# Designing a minibinder for an alphaproteobacterial response regulator

The target is a response regulator receiver domain-containing protein from Alphaproteobacteria.

Target sequence: MDMCDLVEEAGFEAVLARDADHAIAILTGRLDITIVFTDIDMPGSMNGLKLAAAIRERWPPIEIIITTAGLAPDLSSLPARAIFLPKPLVPDDAIRTLQTLAP

Starting binder: QRAAADGGYRNYAILAGNYSISSIWDRFMARVRRRMRENGISELEAVEQLSERALRRIASPEYRETFRRKLREKIEELEAAQ

The two are predicted to dock like this:
């Protein structure tokens, strides 16, 4: 079950961002984004931890889920209220987490 | 928007990661194959069922146009093979 399927099963519409700069561009142009689900490891100018910090600063209400297949980050490196989900994602846990964040 | 709650507002989630156009296409085709197995339908039927949603997920206009071209070519291929 891929991440688009999980997000949609939880009741969200998925929008794909190719990297952190693209995610910020989408956020700048839309008011209907409620969650950002980001890998830590991404190409481009920012990794997912930097993206999460930028989002929390500029769009405080947006919920942030951070995921990685690699080493779990130090919790002190996460922006406020960000959620960490390690890969491989357990579908029921991921869906439940997303549903708690739905408005 | 969410606080207004006076209708069927959609909630959108950005998925940020390494999503090249080729990886988006490969994931779509994997989903097509899964739908074929789960529902016992043809590849053409699965492509037609899944294509609109897949296009809606793509935010980049350039990527959406490339995806539409790949989709058209795939449908033509499948129709010719009938």
């Amino acid at each position: 079950m891929d991440m688009c399927d999980l997000v949609e099963e939880a009741g969200f519409e998925a929008v794909l961002a190719r990297d952190a700069d693209h995610a910020i561009a989408i956020l700048t142009g839309r008011l209907d984004i409620t969650i950002v689900f980001t890998d830590i490891d991404m190409p481009g100018s920012m990794n997912g931890l930097k993206l999460a910090a930028a989002i929390r600063e500029r769009w405080p209400p947006i919920e942030i889920i951070i995921t990685t297949a690699g080493l779990a980050p130090d919790l002190s490196s996460l922006p406020a209220r960000a959620i960490f989900l390690p890969k491989p994602l357990v579908p029921d846990d991921a869906i439940r987490t997303l549903q708690t964040l739905a408005p | 928007q969410r606080a207004a709650a006076d209708g069927g507002y959609r909630n959108y989630a950005i998925l940020a990661g390494n999503y090249s156009i080729s990886s988006i296409w490969d994931r779509f085709m994997a989903r097509v194959r899964r739908r074929m197995r789960e529902n016992g339908i043809s590849e053409l039927e699965a492509v037609e069922q899944l294509s609109e949603r897949a296009l809606r997920r793509i935010a980049s206009p350039e990527y959406r146009e490339t995806f539409r071209r790949k989709l058209r070519e795939k449908i033509e291929e499948l129709e010719a093979a009938q």

All structures and binding effects described here are computed, not measured.

## Design 1: Asn11Phe

Q: The binder's loop residue Asn11 rests against target Phe12 and Pro103, with a backbone hydrogen bond to Glu13. What does Asn11Phe do?

A: It is expected to hurt badly. Phenylalanine keeps the same contacts, so they leave the loss unexplained.

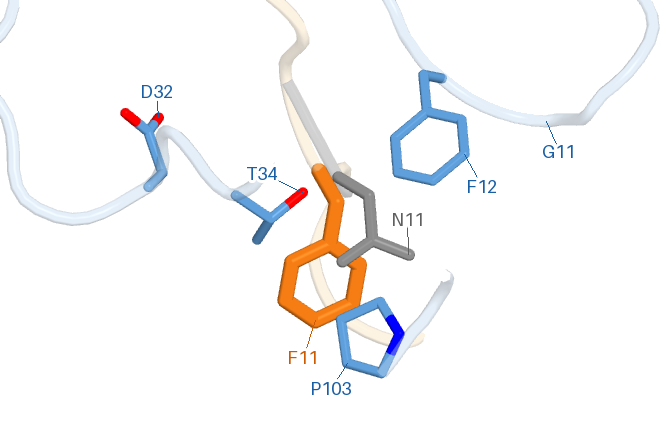
Asn11Phe near target Phe12 and Pro103, with the old side chain gray, the new one orange and target residues blue. Throughout, dashed lines are the polar contacts of just the one model drawn; a bond that most other predictions lack is treated as absent in the text.

## Design 2: Leu15Val and Tyr19Asn

Q: Binder Leu15, in the strand, contacts target Met3, Cys4, Val7, Ala14, Leu16 and Phe37, while loop residue Tyr19 touches target Leu16 and Ala17. How do Leu15Val and Tyr19Asn fare?

A: The pair is expected to help and becomes the parent sequence. Valine gives up target Ala14 and Phe37 but keeps its backbone bonds, and asparagine adds hydrogen bonds to the backbone of target Ala17 and Arg18. Valine's preference for strands or the new polar contacts could be responsible.

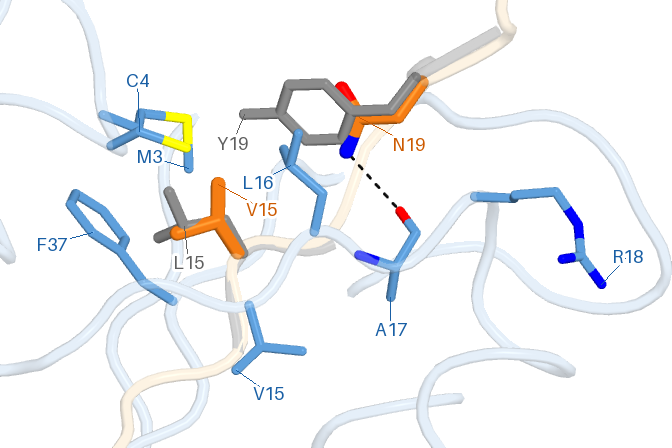
Leu15Val and Tyr19Asn with target Met3, Cys4, Leu16, Ala17 and Arg18.

## Design 3: Arg27Glu and Ile58Val

Q: Arg27, in the binder's first helix, grazes target Asp2 and Leu16, and loop residue Ile58 brushes that same leucine. What follows from Arg27Glu and Ile58Val?

A: They are expected to hurt severely. Glu27 puts a negative charge beside target Asp2, and Val58 makes no lasting contact. Repulsion is plausible, though neither substitution is tested alone.

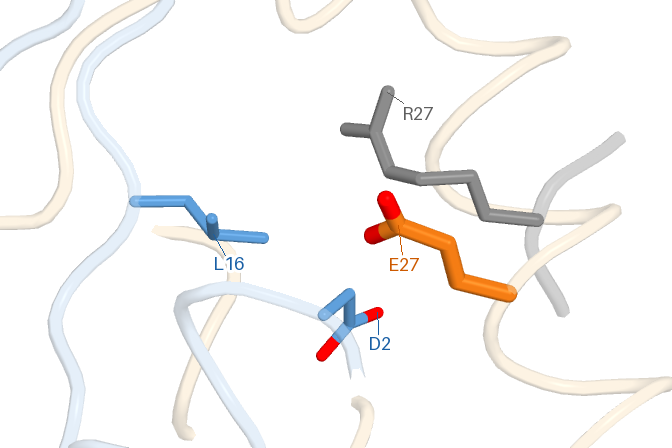
Arg27Glu with target Asp2 and Leu16.

## Design 4: Tyr12Trp and Arg57Phe

Q: The binder's strand residue Tyr12 lies against target Glu13, Val15, Arg30, Asp32 and Ile33. Arg57, in its second helix, touches target Cys4 and Leu16 and forms salt bridges with Asp5 and Glu8. What about Tyr12Trp with Arg57Phe?

A: This combination is expected to hurt greatly. The binder cannot be placed reliably, so its contacts are unknown. Either ring may be too bulky for its site.

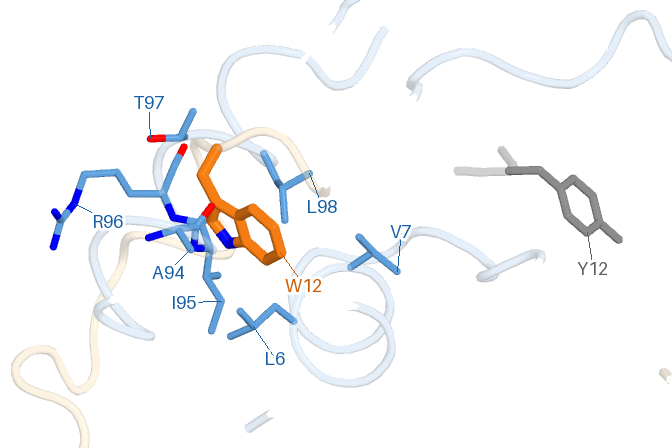
Tyr12Trp overlaid on the parent's pose, with target Leu6, Val7 and Ala94 through Leu98.

## Design 5: Tyr12Ala and Arg57His

Q: From the same tyrosine and arginine contacts, where do Tyr12Ala and Arg57His lead?

A: They are expected to hurt. Ala12 keeps its backbone bonds but loses target Val15, Arg30 and Ile33, while His57 trades both salt bridges for a hydrogen bond to target Glu8. Thinner packing at binder position 12 may contribute.

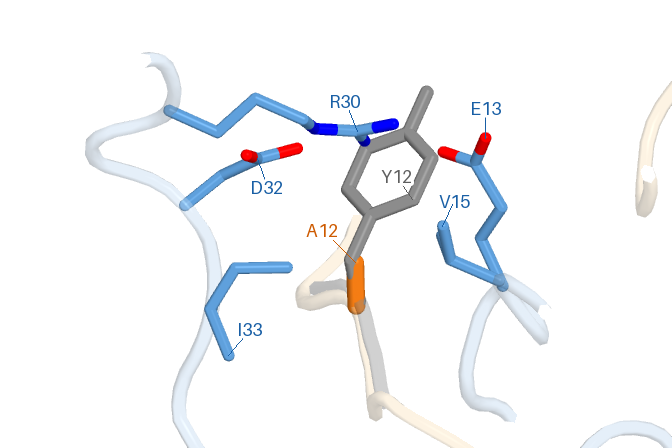
Tyr12Ala with target Glu13, Val15, Arg30, Asp32 and Ile33.

## Design 6: Asn19Glu and Arg31Lys

Q: Binder Asn19 hydrogen-bonds to the backbone of target Ala17 and Arg18, and Arg31, in the first helix, pairs with target Asp5. How do Asn19Glu and Arg31Lys compare?

A: Expect them to hurt considerably. Lys31 preserves the salt bridge, but Glu19 loses the hydrogen bonds and only skims the target. That makes Glu19 the likelier cause, since its side chain cannot donate a hydrogen bond as asparagine's does.

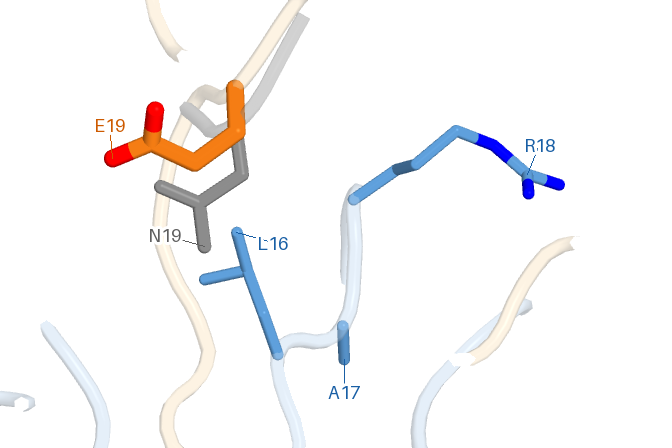
Asn19Glu with target Leu16, Ala17 and Arg18.

## Design 7: Gln1Ser and Tyr12Lys

Q: Binder Gln1 has no persistent target contact, whereas Tyr12 lies among target Glu13, Val15, Arg30, Asp32 and Ile33. What comes of Gln1Ser and Tyr12Lys?

A: Together they are expected to help, giving a new parent sequence. Lys12 retains most of the packing and forms a salt bridge with target Asp32, despite the positive Arg30 nearby. Ser1 stays unengaged, so lysine's long chain and charged tip probably matter more, though this is not isolated.

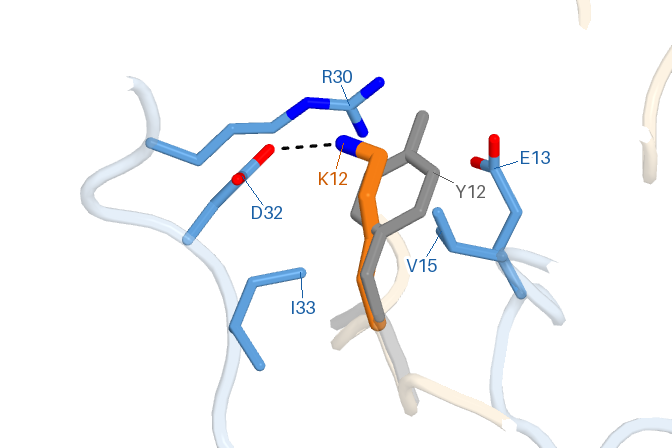
Tyr12Lys with target Glu13, Val15, Arg30, Asp32 and Ile33.

## Design 8: Ile14Met and Asn19Glu

Q: The binder's strand residue Ile14 nestles against target Ile26, Leu27, Ile33 and Val36, and Asn19 bonds to target Ala17 and Arg18. What happens with Ile14Met and Asn19Glu?

A: The change is expected to hurt substantially. Methionine keeps the hydrophobic contacts and also reaches target Ala17 and Ala23, but Glu19 again loses its hydrogen bonds. The repeat casts suspicion on glutamate and leaves methionine's effect uncertain.

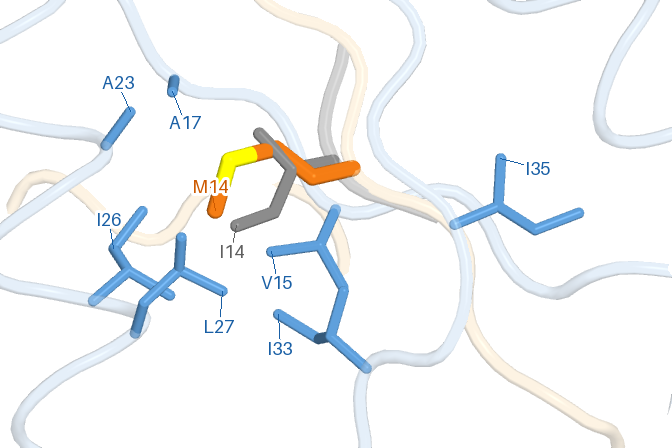
Ile14Met with target Ala17, Ala23, Ile26, Leu27 and Ile33.

## Design 9: Tyr63Asp

Q: Tyr63, in the binder's third helix, leans on target Arg18. What does Tyr63Asp change?

A: It is expected to make little difference, and the parent sequence stays. Aspartate forms a salt bridge with that arginine, perhaps just offsetting the lost ring contact.

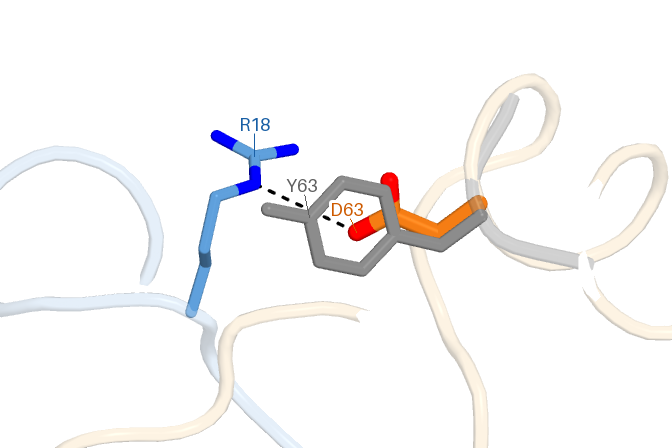
Tyr63Asp with target Arg18.

## Design 10: Ala13Lys and Asn18Gln

Q: Binder Ala13, in the strand, sits against target Val7, Phe12 and Ile35, and loop residue Asn18 touches target Pro43. How do Ala13Lys and Asn18Gln turn out?

A: They are expected to hurt badly, and no dependable binding pose emerges. A long, charged lysine probably fits poorly in alanine's hydrophobic niche, although glutamine may contribute too.

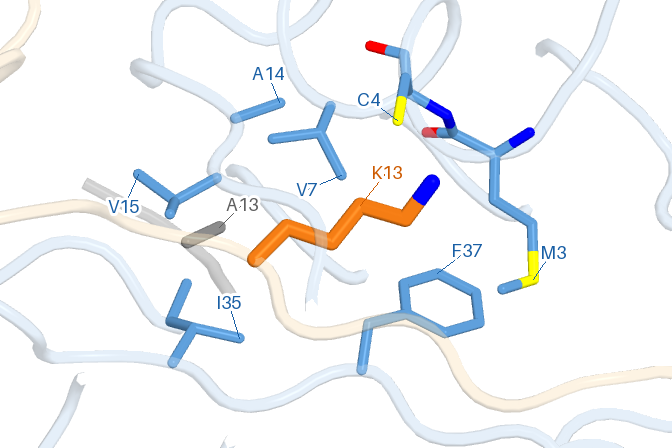
Ala13Lys with target Val7, Ala14, Val15, Ile35 and Phe37.

## Design 11: Lys12Arg and Ala16Pro

Q: Binder Lys12 pairs with target Asp32, while Ala16, at the strand's end, touches target Thr38 and makes backbone bonds to Phe37 and Asp39. What is the effect of Lys12Arg and Ala16Pro?

A: These substitutions are expected to hurt sharply. Arg12 adds a salt bridge to target Glu13, and Pro16 gains hydrophobic contacts but loses its backbone bonds. Proline has no backbone NH to donate, so broken strand pairing is the likely reason.

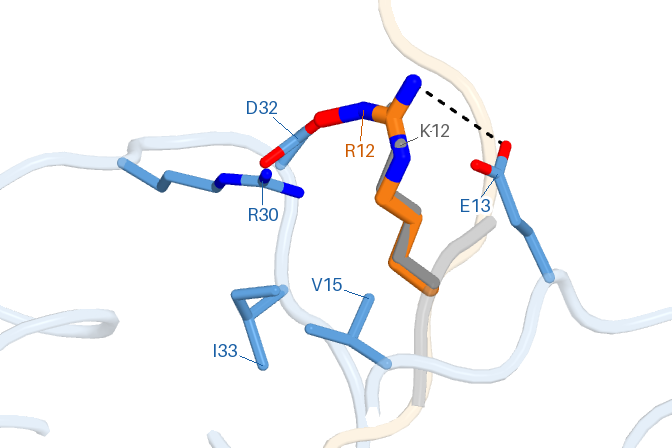
Lys12Arg with target Glu13, Val15, Arg30, Asp32 and Ile33.

## Design 12: Asn19Gln and Arg57Lys

Q: Binder Asn19 bonds to target Ala17 and Arg18, and Arg57 touches target Cys4 and pairs with Asp5 and Glu8. What do Asn19Gln and Arg57Lys do?

A: Though chemically conservative, they are expected to hurt a great deal. Gln19 loses the hydrogen bonds, and Lys57 keeps only the salt bridge to target Glu8. Glutamine, like glutamate, may be too long for position 19, but lysine could share the blame.

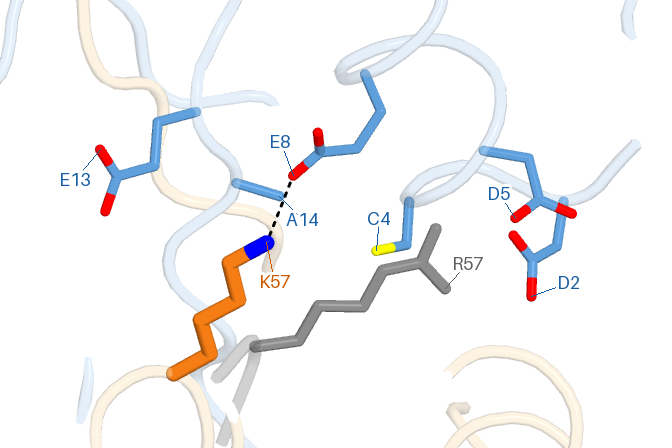
Arg57Lys with target Cys4, Asp5 and Glu8.

## Design 13: Arg57Ala

Q: Besides contacting target Cys4, Asp5 and Glu8, binder Arg57 makes a backbone bond to target Leu16. How does Arg57Ala fare alone?

A: It is expected to help, and it joins the parent sequence. Alanine keeps the backbone bond and tucks against target Ala14 and Leu16. Both salt bridges go, but binder Arg10 now pairs with target Glu8, and binder Arg56 with target Glu13. A small side chain may let the helix settle while other arginines serve the acidic surface.

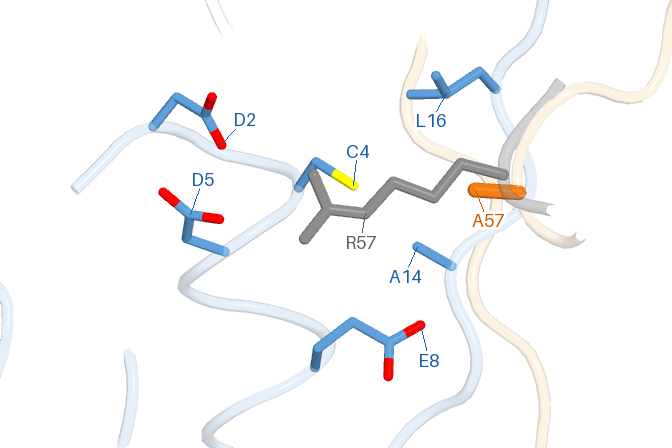
Arg57Ala with target Cys4, Asp5, Glu8, Ala14 and Leu16.

## Design 14: Asn11Gly and Ala59Pro

Q: In the binder's loops, Asn11 contacts target Phe12, Thr34 and Pro103, and Ala59 meets target Ile26. What results from Asn11Gly and Ala59Pro?

A: The pair is expected to hurt. Gly11 retains only the backbone bond to target Glu13, Pro59 shifts onto target Val15 and Leu16, and binder Arg10 loses its salt bridge. Either substitution could be unsettling its loop.

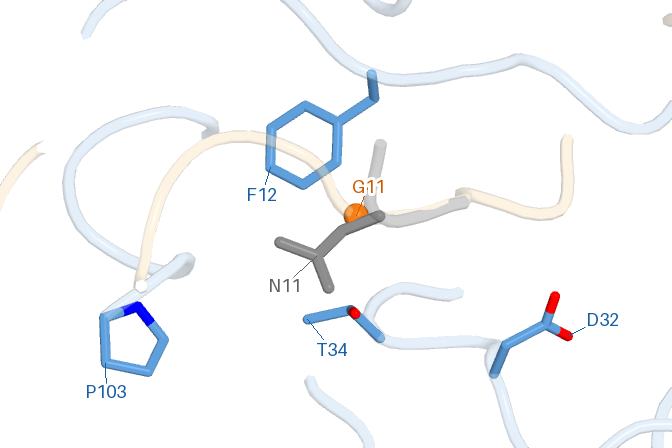
Asn11Gly with target Phe12, Thr34 and Pro103.

## Design 15: Ser60Leu

Q: The binder's loop residue Ser60 hydrogen-bonds to target Arg18. What about Ser60Leu?

A: This one substitution is expected to hurt severely. Leucine lies against target Arg18 and His22 without the hydrogen bond, and binder Ala59 loses target Ile26. The site seems to suit a small polar group.

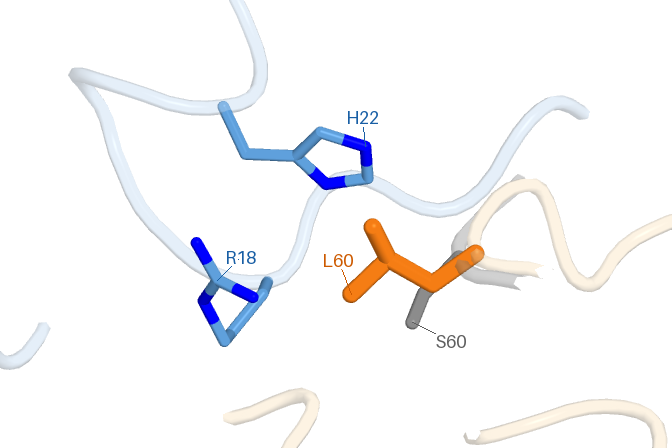
Ser60Leu with target Arg18 and His22.

## Design 16: Arg10Ile

Q: Binder Arg10, in the loop before the strand, pairs with target Glu8, bonds to the Phe12 backbone and touches Glu13. Where does Arg10Ile lead?

A: It is expected to hurt. Only the contact with target Glu13 survives, presumably because isoleucine offers neither a charge nor a side-chain hydrogen bond donor.

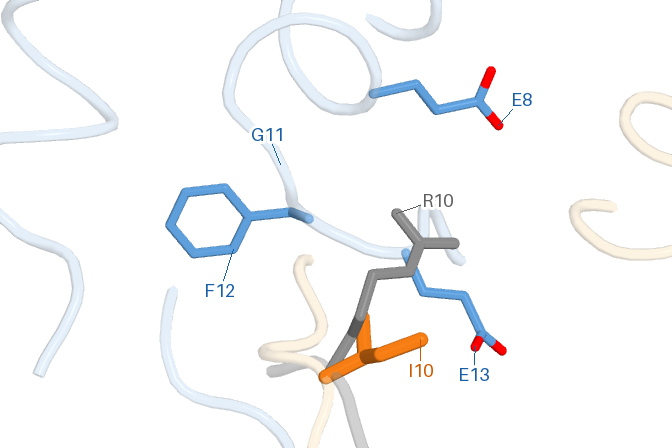
Arg10Ile with target Glu8, Phe12 and Glu13.

## Design 17: Ile14Leu and Ser60Leu

Q: Binder Ile14 contacts target Ile26, Leu27, Ile33 and Val36, and Ser60 bonds to target Arg18. How do Ile14Leu and Ser60Leu perform together?

A: They are expected to hurt greatly. Leu14 exchanges target Ile33 for Ala17 and Ala23, while Leu60 touches only target His22. Ser60Leu alone already carries a large predicted penalty, so little can be concluded about Leu14.

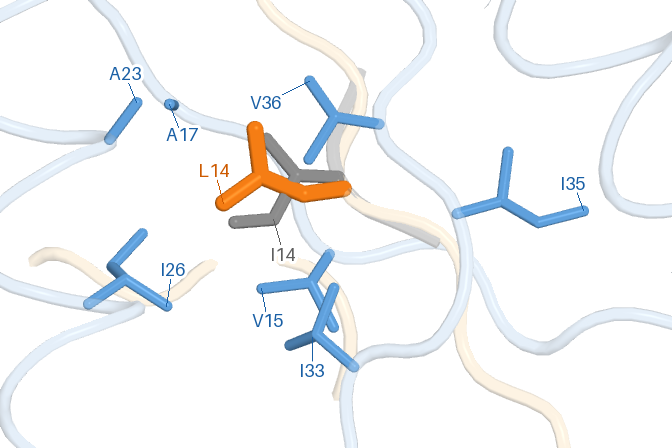
Ile14Leu with target Ala17, Ala23, Ile26, Ile33 and Val36.

## Design 18: Gly17Gln

Q: Just past the binder's strand, Gly17 lightly contacts target Ala17, Arg18, Asp39, Met42 and Pro43. What does Gly17Gln do?

A: It is expected to hurt badly. Glutamine meets target Met3, binder Asn19 loses its bond to target Ala17, and binder Val15 and Ile24 lose target Leu16. The turn may depend on glycine's small size or backbone freedom.

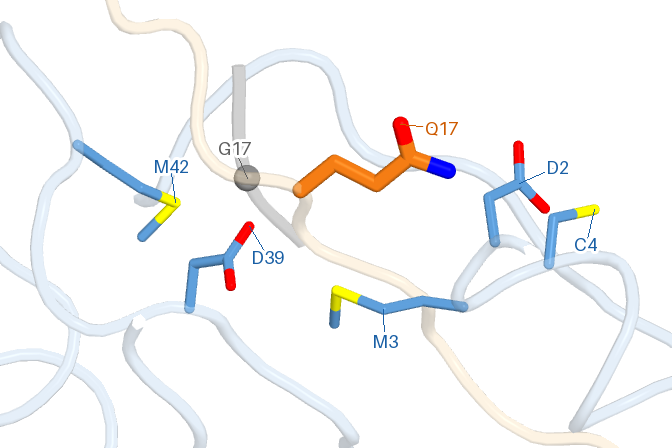
Gly17Gln with target Met3, Asp39 and Met42.

## The final sequence and what the target wants

Design 13 is the best overall, with a large predicted improvement over the start and a confidently modelled interface. It carries Gln1Ser, Tyr12Lys, Leu15Val, Tyr19Asn and Arg57Ala.

Final binder: SRAAADGGYRNKAIVAGNNSISSIWDRFMARVRRRMRENGISELEAVEQLSERALRAIASPEYRETFRRKLREKIEELEAAQ

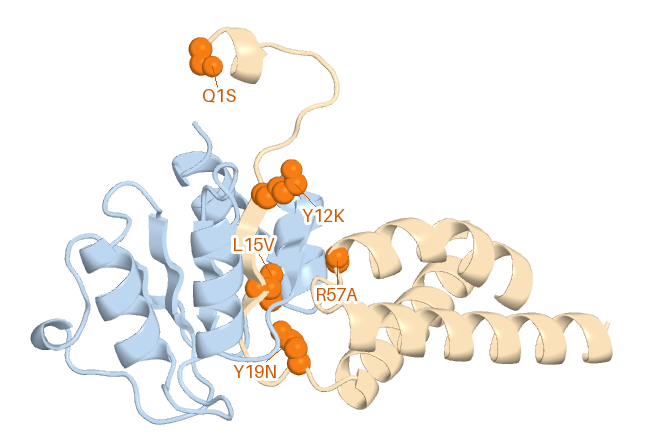
The final complex, with the target pale blue, the binder pale orange and side chains that differ from the start as orange spheres.

The predictions favor a binder strand, residues 12 to 16, whose backbone pairs with target Glu13 to Ala17 on one side and Asp32 to Asp39 on the other. Along it they favor lysine at 12 beside target Asp32, a small residue at 13, hydrophobic side chains at 14 and 15, and a free backbone NH at 16, though these preferences come from paired substitutions.

In the binder's loops, they favor Asn11, Gly17, and short polar residues at 19 and 60 that bond to target Ala17 and Arg18. Alanine suits position 57, while binder arginines 10, 27, 31, 53 and 56 meet the target's acidic Asp2, Asp5, Glu8 and Glu13. Position 63 accepts tyrosine or aspartate.

The clearest things to avoid are isoleucine at 10, phenylalanine at 11, glutamine at 17 and leucine at 60. With less certainty, the predictions also argue against lysine at 13, proline at 16, glutamate or glutamine at 19, and a negative charge facing target Asp2.